# Reading a nanobody interface on translation initiation factor IF-3

The surface covered by the binder was a helical face of bacterial translation initiation factor IF-3, together with nearby loop and strand residues. It combined acidic and polar side chains with a hydrophobic patch of methionine, tyrosine and proline. The binder was a nanobody (VHH), numbered here sequentially along its chain.

Target sequence: MQKKKQKQTQVKEMKFRPGTDQGDYEIKLRNLVRFLENGDKAKVTLRFRGREMAHQELGMEMMNRIESDLAELSQVEQYPKTEGRQMTMVLAPIGKKK

Starting nanobody: QVQLQESGGGLEQPGGSLRLSCATSGVISNLSQMGWYRQAPGKQRELVATFFRGRSPIYADFVEGRFTISRDNAKNTVYLQMNGLRPEDTAVYYCHAIDNSKSRLGLELYWGQGTQVTVSS

A model of the two together, with the target as the first chain:
Amino acid sequence: MQKKKQKQTQVKEMKFRPGTDQGDYEIKLRNLVRFLENGDKAKVTLRFRGREMAHQELGMEMMNRIESDLAELSQVEQYPKTEGRQMTMVLAPIGKKK
Amino acid sequence: QVQLQESGGGLEQPGGSLRLSCATSGVISNLSQMGWYRQAPGKQRELVATFFRGRSPIYADFVEGRFTISRDNAKNTVYLQMNGLRPEDTAVYYCHAIDNSKSRLGLELYWGQGTQVTVSS
Repeated sequence: MQKKKQKQTQVKEMKFRPGTDQGDYEIKLRNLVRFLENGDKAKVTLRFRGREMAHQELGMEMMNRIESDLAELSQVEQYPKTEGRQMTMVLAPIGKKK
Repeated sequence: QVQLQESGGGLEQPGGSLRLSCATSGVISNLSQMGWYRQAPGKQRELVATFFRGRSPIYADFVEGRFTISRDNAKNTVYLQMNGLRPEDTAVYYCHAIDNSKSRLGLELYWGQGTQVTVSS
């Protein structure tokens, strides 16, 4: 629970897979909401396994969904980028800390 | 019904250029992605370039500044200017779009039939 109490924004990571089911998605989404509402940046990491590498479009679908579901709380700081077997997007909180 | 149609592929020499076009027939209500993927024989389909949420374009690392994606929003048409072509760019290039207007029912995904780009070695 103890975070740095300075004014610095932390980056909190949440990992997904292209095949994340609805229940797991909702749990992870609530955590992303909490990160953003606390003023932290949310790093969304999508890891491809095995045959999933043949379907990178599914990763982009998930990133589109996540961004859309968080659009009222965030702005895209880093657009989705594939690095090896991972796709990463960074969301910053909207309005910055007041 | 939304349909995507690619054009502009062909045979080119290394260092040459091609311009691909993707025309949309129909209406995409909430376009969340539109761009290009490619698939070479025996290889996995991979992202080339796309507009994410109507914003700045995203390029795969292998593009290395050689390709430029652009669009005409009035026509829902996306272009891929391919310069500095290399033999490893040989692939079928697919136009891809995502409509997020039905997010409660899932995203709607559209693919074109593809256009062949061949760069002689």

All structures, and all verdicts on whether a swap helped, hurt or preserved binding, were computed rather than measured. Swaps were made only in the binder.

## 1. Candidate p.Phe52Tyr/p.Leu109Pro

The thing to know about p.Phe52Tyr/p.Leu109Pro is that it greatly weakened the predicted interaction, so the starting design stayed. In CDR2, Phe52 had nestled among target Met60, Met63, Asn64, Glu67, Tyr79, Pro80 and Met89, while Leu109 in CDR3 had rested against target Glu61. The candidate could not be placed reliably. A hydroxyl may be costly to bury in that patch, or proline may have distorted CDR3.

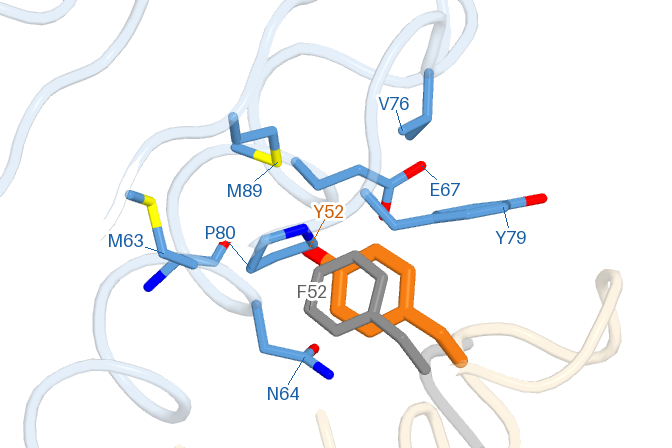
The p.Phe52Tyr swap near target Met63, Tyr79 and Met89, with the old side chain gray, the new one orange and target residues blue. Here and below, any dashes link polar atoms that lie close in one sampled model; some don't hold up in repeat predictions, and the text doesn't count them.

## 2. Candidate p.Ser32Thr/p.Phe52Gln/p.Leu109Met

Applied to the starting design, p.Ser32Thr/p.Phe52Gln/p.Leu109Met was predicted to be highly detrimental and was dropped. Ser32 in CDR1 had only grazed target Asn64, and methionine kept position 109 hydrophobic. No dependable binding geometry emerged, but exchanging the ring of Phe52 for a polar amide was the likeliest cause.

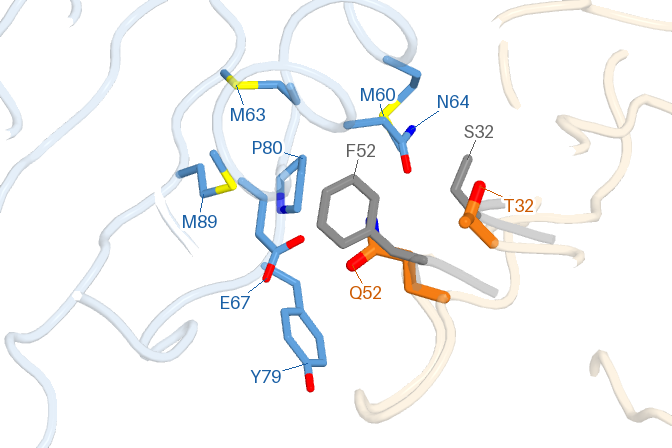
The p.Phe52Gln and p.Ser32Thr swaps, laid onto the earlier design's pose, near target Met60, Asn64 and Tyr79.

## 3. Candidate p.Phe52Ser/p.Arg55Ser/p.Ser56Ala

The binder carrying p.Phe52Ser/p.Arg55Ser/p.Ser56Ala fell far short of the starting design in predicted binding and was discarded. All three CDR2 residues had touched target Tyr79, and each became smaller. The modelled complex was too uncertain to read, though the loop had plausibly lost much of its contact surface.

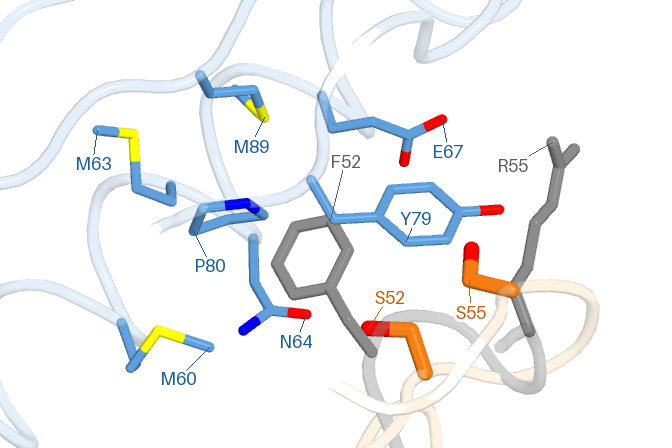
The p.Phe52Ser and p.Arg55Ser swaps, laid onto the earlier design's pose, near target Met63, Tyr79 and Pro80.

## 4. Candidate p.Ser32Asn/p.Arg53Ser/p.Leu109His

The p.Ser32Asn/p.Arg53Ser/p.Leu109His variant was set against the starting design, and its predicted binding was superior. It became the best design so far.

Asn32 turned a glancing contact with target Asn64 into a hydrogen bond. In CDR2, Arg53 had touched target Ser68 and formed a salt bridge with Glu67, whereas Ser53 hydrogen-bonded to that glutamate. His109 lay against target Glu57 and Glu61 and hydrogen-bonded to the latter, which leucine's side chain could not do. Binder Gln33 also gained a hydrogen bond to the backbone of target Met60. These polar contacts apparently outweighed the lost salt bridge, although no single swap could be credited.

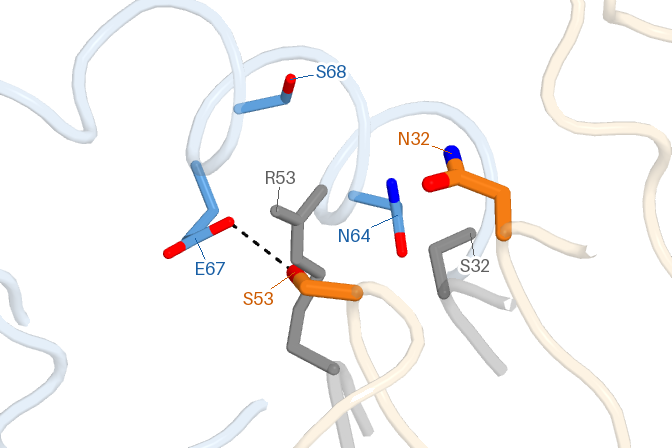
The p.Arg53Ser and p.Ser32Asn swaps beside target Asn64, Glu67 and Ser68.

## 5. Candidate p.Arg55His/p.His109Lys

The p.Arg55His/p.His109Lys pair sharply weakened the modelled interaction and was not kept. Arg55 by then had no lasting hold on the target, while His109 had engaged target Glu57 and Glu61. Lysine might seem a natural partner for glutamates, yet the candidate found no trustworthy placement. Perhaps its flexible chain could not reproduce the ring's fit.

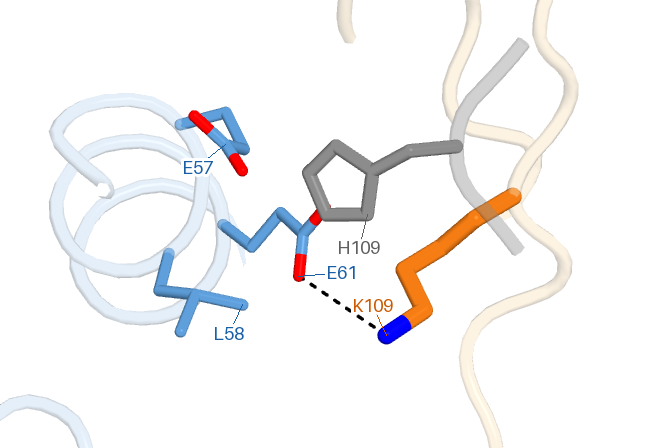
The p.His109Lys swap beside target Glu57, Leu58 and Glu61.

## 6. Candidate p.Phe52Leu/p.Ser53Lys

Applied to the best design so far, p.Phe52Leu/p.Ser53Lys was predicted to be very harmful and was set aside. Leucine offered the hydrophobic patch less surface than phenylalanine, and lysine removed the hydroxyl that had bonded to target Glu67. With the new arrangement unresolved, either change could have been responsible.

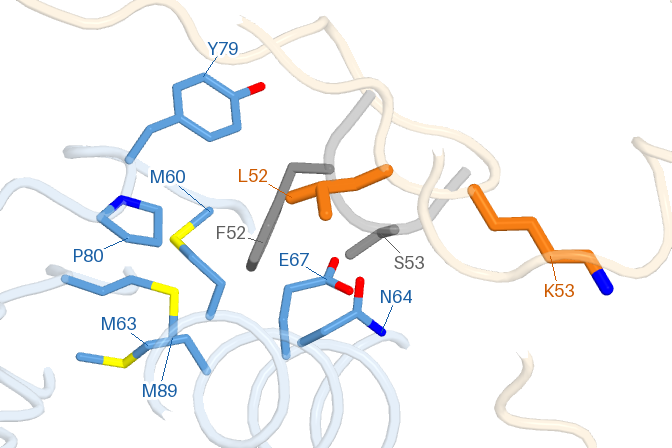
The p.Phe52Leu and p.Ser53Lys swaps, laid onto the earlier design's pose, near target Met60, Glu67 and Tyr79.

## 7. Candidate p.Arg55Lys/p.Ile98Tyr

Carrying p.Arg55Lys/p.Ile98Tyr, the binder underperformed the best design so far in predicted binding, and neither swap was retained. The first preserved the charge of a residue with no regular target partner. The second enlarged a CDR3 residue that had leaned on target Glu61. Crowding by tyrosine was possible, but the placement was too doubtful to show it.

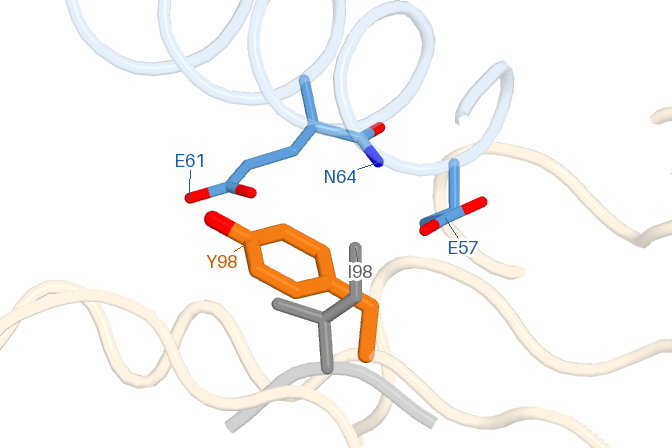
The p.Ile98Tyr swap near target Glu57, Glu61 and Asn64.

## 8. Candidate p.Ile58Val/p.Leu107Arg

When p.Ile58Val/p.Leu107Arg was compared with the best design so far, its computed binding was superior, and both swaps were carried forward. Val58 in CDR2 kept isoleucine's contact with target Tyr79. In CDR3, Leu107 had sat against target Glu61, which Arg107 only brushed. The contacts did not explain the gain, although a positive charge near this acidic helix may have helped.

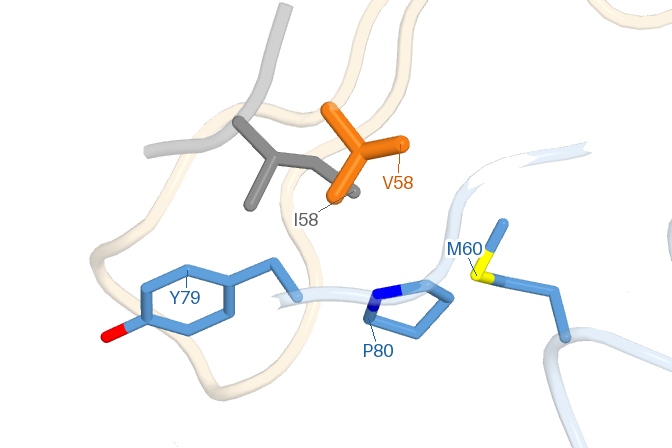
The p.Ile58Val swap near target Met60, Tyr79 and Pro80.

## 9. Candidate p.Gln33Asn/p.Met34Leu

The thing to know about p.Gln33Asn/p.Met34Leu is that it strengthened the predicted interaction, making this the best design so far. In CDR1, Gln33 had touched target Met60 and Asn64 and hydrogen-bonded to the Met60 backbone. The shorter Asn33 bonded to Asn64 instead. Neither residue at position 34 held the target.

Elsewhere, binder Arg107 gained a salt bridge with target Glu61, while binder Ser56 lost a hydrogen bond to target Tyr79. The benefit may therefore have come partly from a resettling of the interface.

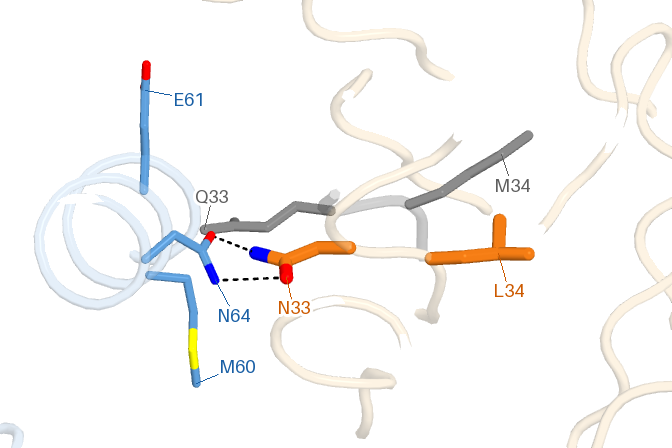
The p.Gln33Asn and p.Met34Leu swaps, with target Met60, Glu61 and Asn64.

## 10. Candidate p.Asn100Lys/p.Gly106Arg

Adding p.Asn100Lys/p.Gly106Arg was predicted to be strongly detrimental, so the best design so far stood. Neither CDR3 position engaged the target consistently before or after, and binder Ser53 lost a hydrogen bond to target Asn64. The new charges thus found no partners. Losing glycine's flexibility may have altered the loop, but the contacts left so large a drop mostly unexplained.

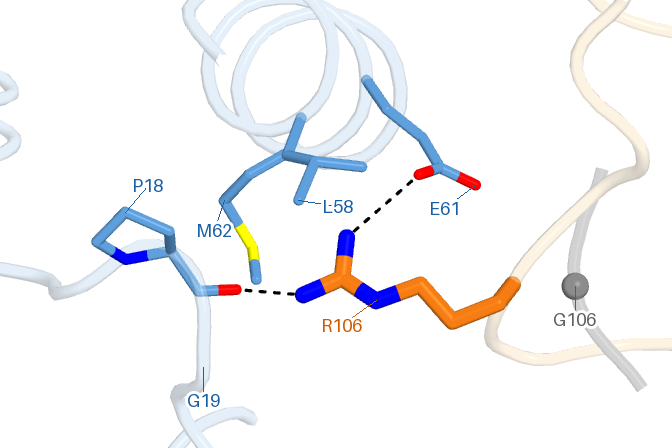
The p.Gly106Arg swap, with target Pro18, Leu58, Glu61 and Met62.

## 11. Candidate p.Asn32Ser/p.Phe52Asn

With p.Asn32Ser/p.Phe52Asn, the binder trailed far behind the best design so far in predicted binding and was abandoned. Asn32, by then only skimming target Asn64, reverted to the original serine. The candidate had no credible docked position, and suspicion fell mainly on placing a small polar residue where Phe52 had met the methionines.

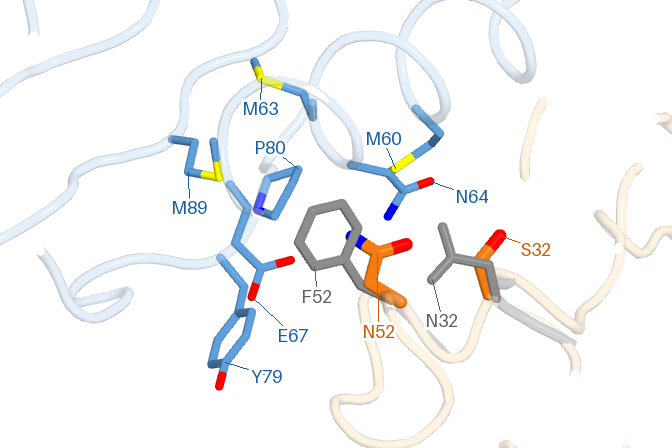
The p.Phe52Asn and p.Asn32Ser swaps, laid onto the earlier design's pose, near target Met60, Asn64 and Met89.

## 12. Candidate p.Asn32Gln/p.Phe52Leu

The p.Asn32Gln/p.Phe52Leu variant proved far inferior to the best design so far in computed binding and was rejected. Gln32 grazed target Asn64 as asparagine had. Leu52 still touched target Met63, Asn64, Tyr79 and Pro80, but no longer reached Met60 or Met89, suggesting an underfilled patch. Binder Arg107 also stopped lying against target Glu61. New contacts, including binder Leu47 with target Met60, evidently did not compensate.

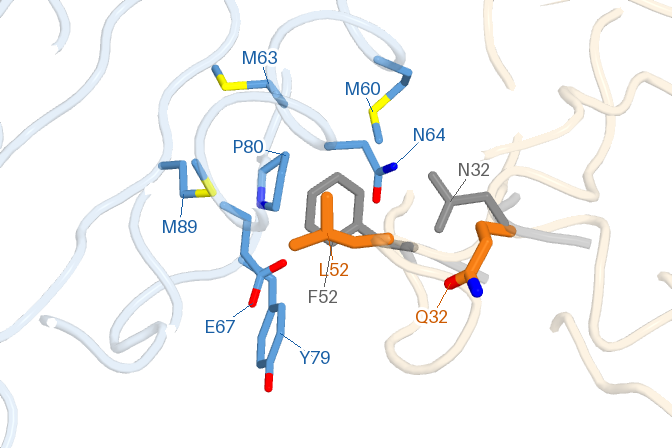
The p.Phe52Leu and p.Asn32Gln swaps near target Met60, Asn64 and Met89.

## 13. Candidate p.Phe52Leu/p.Gly106Ser

The p.Phe52Leu/p.Gly106Ser combination weakened the predicted interaction and was not adopted. Leu52 again missed target Met60 and Met89, while position 106 remained unengaged. Binder Leu47 and Asn33 picked up contacts with Met60, but the salt bridge from binder Arg107 to target Glu61 disappeared. The recurring gap suggested that hydrophobicity alone could not replace the ring's reach.

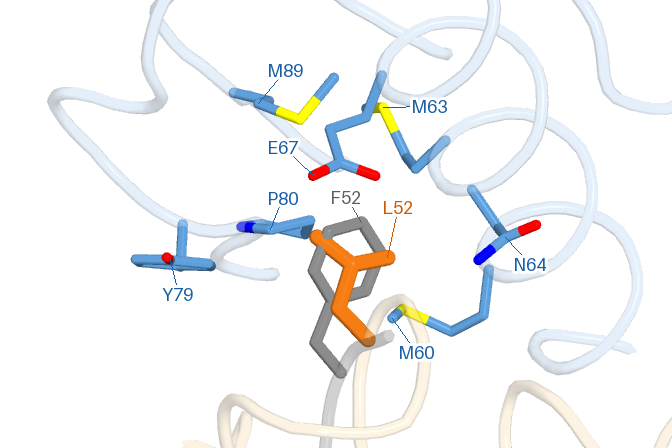
The p.Phe52Leu swap near target Met60, Met63 and Met89.

## 14. Candidate p.Phe52Thr/p.His109Tyr

Applied to the best design so far, p.Phe52Thr/p.His109Tyr was predicted to damage binding severely and was dropped. Of phenylalanine's partners, Thr52 kept only target Tyr79. Tyr109 preserved the hydrogen bond to target Glu61 but lost Glu57. Binder Ser53 rearranged its bonding to target Asn64, and binder Ser56 regained its hydrogen bond to Tyr79. These polar contacts seemed a poor substitute for filling the hydrophobic patch.

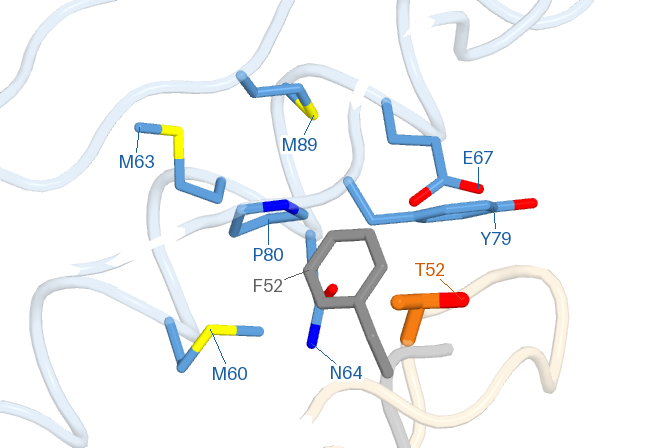
The p.Phe52Thr swap near target Met63, Tyr79 and Pro80.

## 15. Candidate p.Asn33His/p.Phe52Leu/p.Val58Gln

The binder bearing p.Asn33His/p.Phe52Leu/p.Val58Gln greatly underperformed the best design so far in modelled binding and went no further. It replaced the amide bonded to target Asn64, shrank the side chain at position 52, and put a polar residue where valine had met target Tyr79. Its orientation on the target was uncertain, so these effects could not be separated.

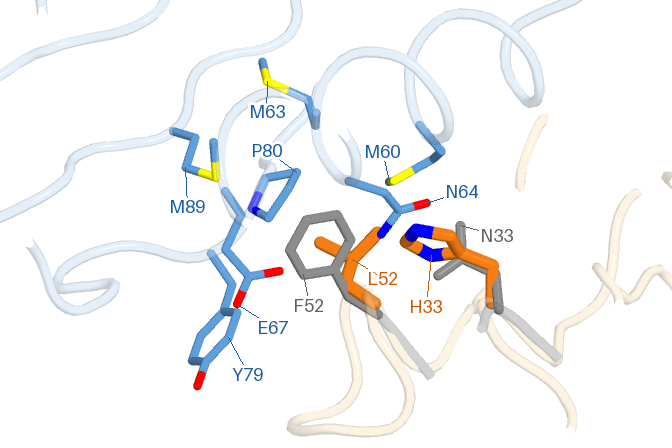
The p.Phe52Leu and p.Asn33His swaps, laid onto the earlier design's pose, near target Met60, Asn64 and Tyr79.

## 16. Candidate p.Ser53Asn/p.His109Asn

Set against the best design so far, p.Ser53Asn/p.His109Asn showed inferior predicted binding and was not kept. Ser53 had hydrogen-bonded to target Asn64 and Glu67, whereas Asn53 kept the Glu67 bond and merely touched Asn64. Asn109 still bonded to target Glu61 but lost Glu57, and binder Arg107 lost its salt bridge. Each amide apparently did only part of its predecessor's job.

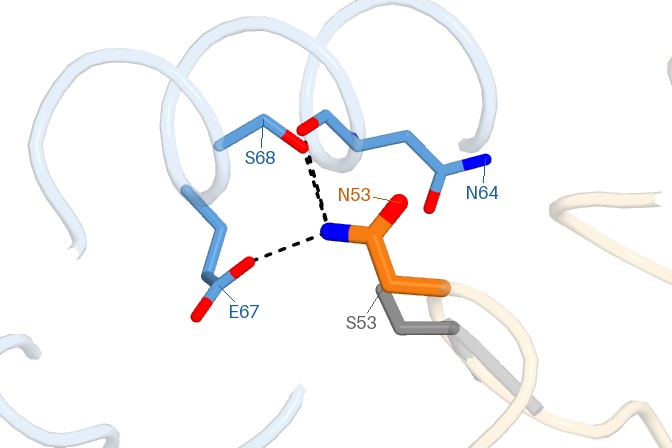
The p.Ser53Asn swap beside target Asn64, Glu67 and Ser68.

## What the target wanted from a binder

The best design overall was candidate 9, which carried p.Ser32Asn/p.Gln33Asn/p.Met34Leu/p.Arg53Ser/p.Ile58Val/p.Leu107Arg/p.Leu109His. Its predicted binding was far better than that of the start, although its interface was modelled with only moderate confidence.

Final nanobody: QVQLQESGGGLEQPGGSLRLSCATSGVISNLNNLGWYRQAPGKQRELVATFFSGRSPVYADFVEGRFTISRDNAKNTVYLQMNGLRPEDTAVYYCHAIDNSKSRLGREHYWGQGTQVTVSS

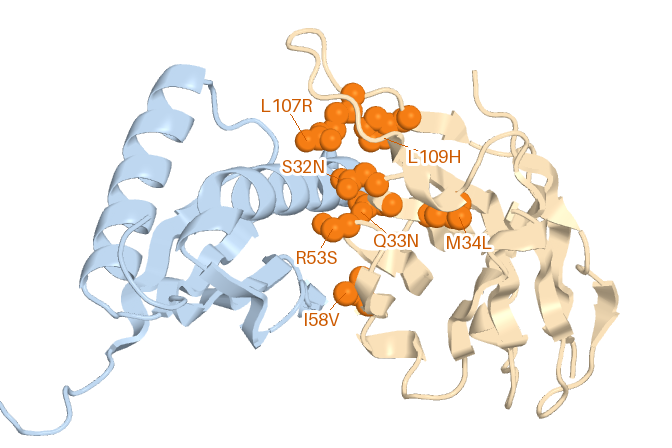
The whole final complex, with the target pale blue, the binder pale orange and side chains that differ from the start as orange spheres.

The predictions favored phenylalanine at binder position 52, spanning target Met60, Met63, Tyr79, Pro80 and Met89, with Ser56 and Val58 flanking Tyr79. Every candidate that replaced it fared worse, although each also carried other swaps. Beside this patch, they favored short hydrogen-bonding side chains: binder Asn33 for target Asn64, and binder Ser53 for Asn64 and Glu67.

At target Glu57 and Glu61, the favored arrangement had binder His109 touching both, Arg107 forming a salt bridge with Glu61, and Ile98 resting against it. Binder framework residues Tyr37, Arg45 and Trp111 also met Glu57, though they were never varied.

The predictions argued against smaller or more polar residues at binder position 52, against giving up the reach of His109 to both glutamates, and against adding positive charge to CDR3 where no acidic partner was in reach.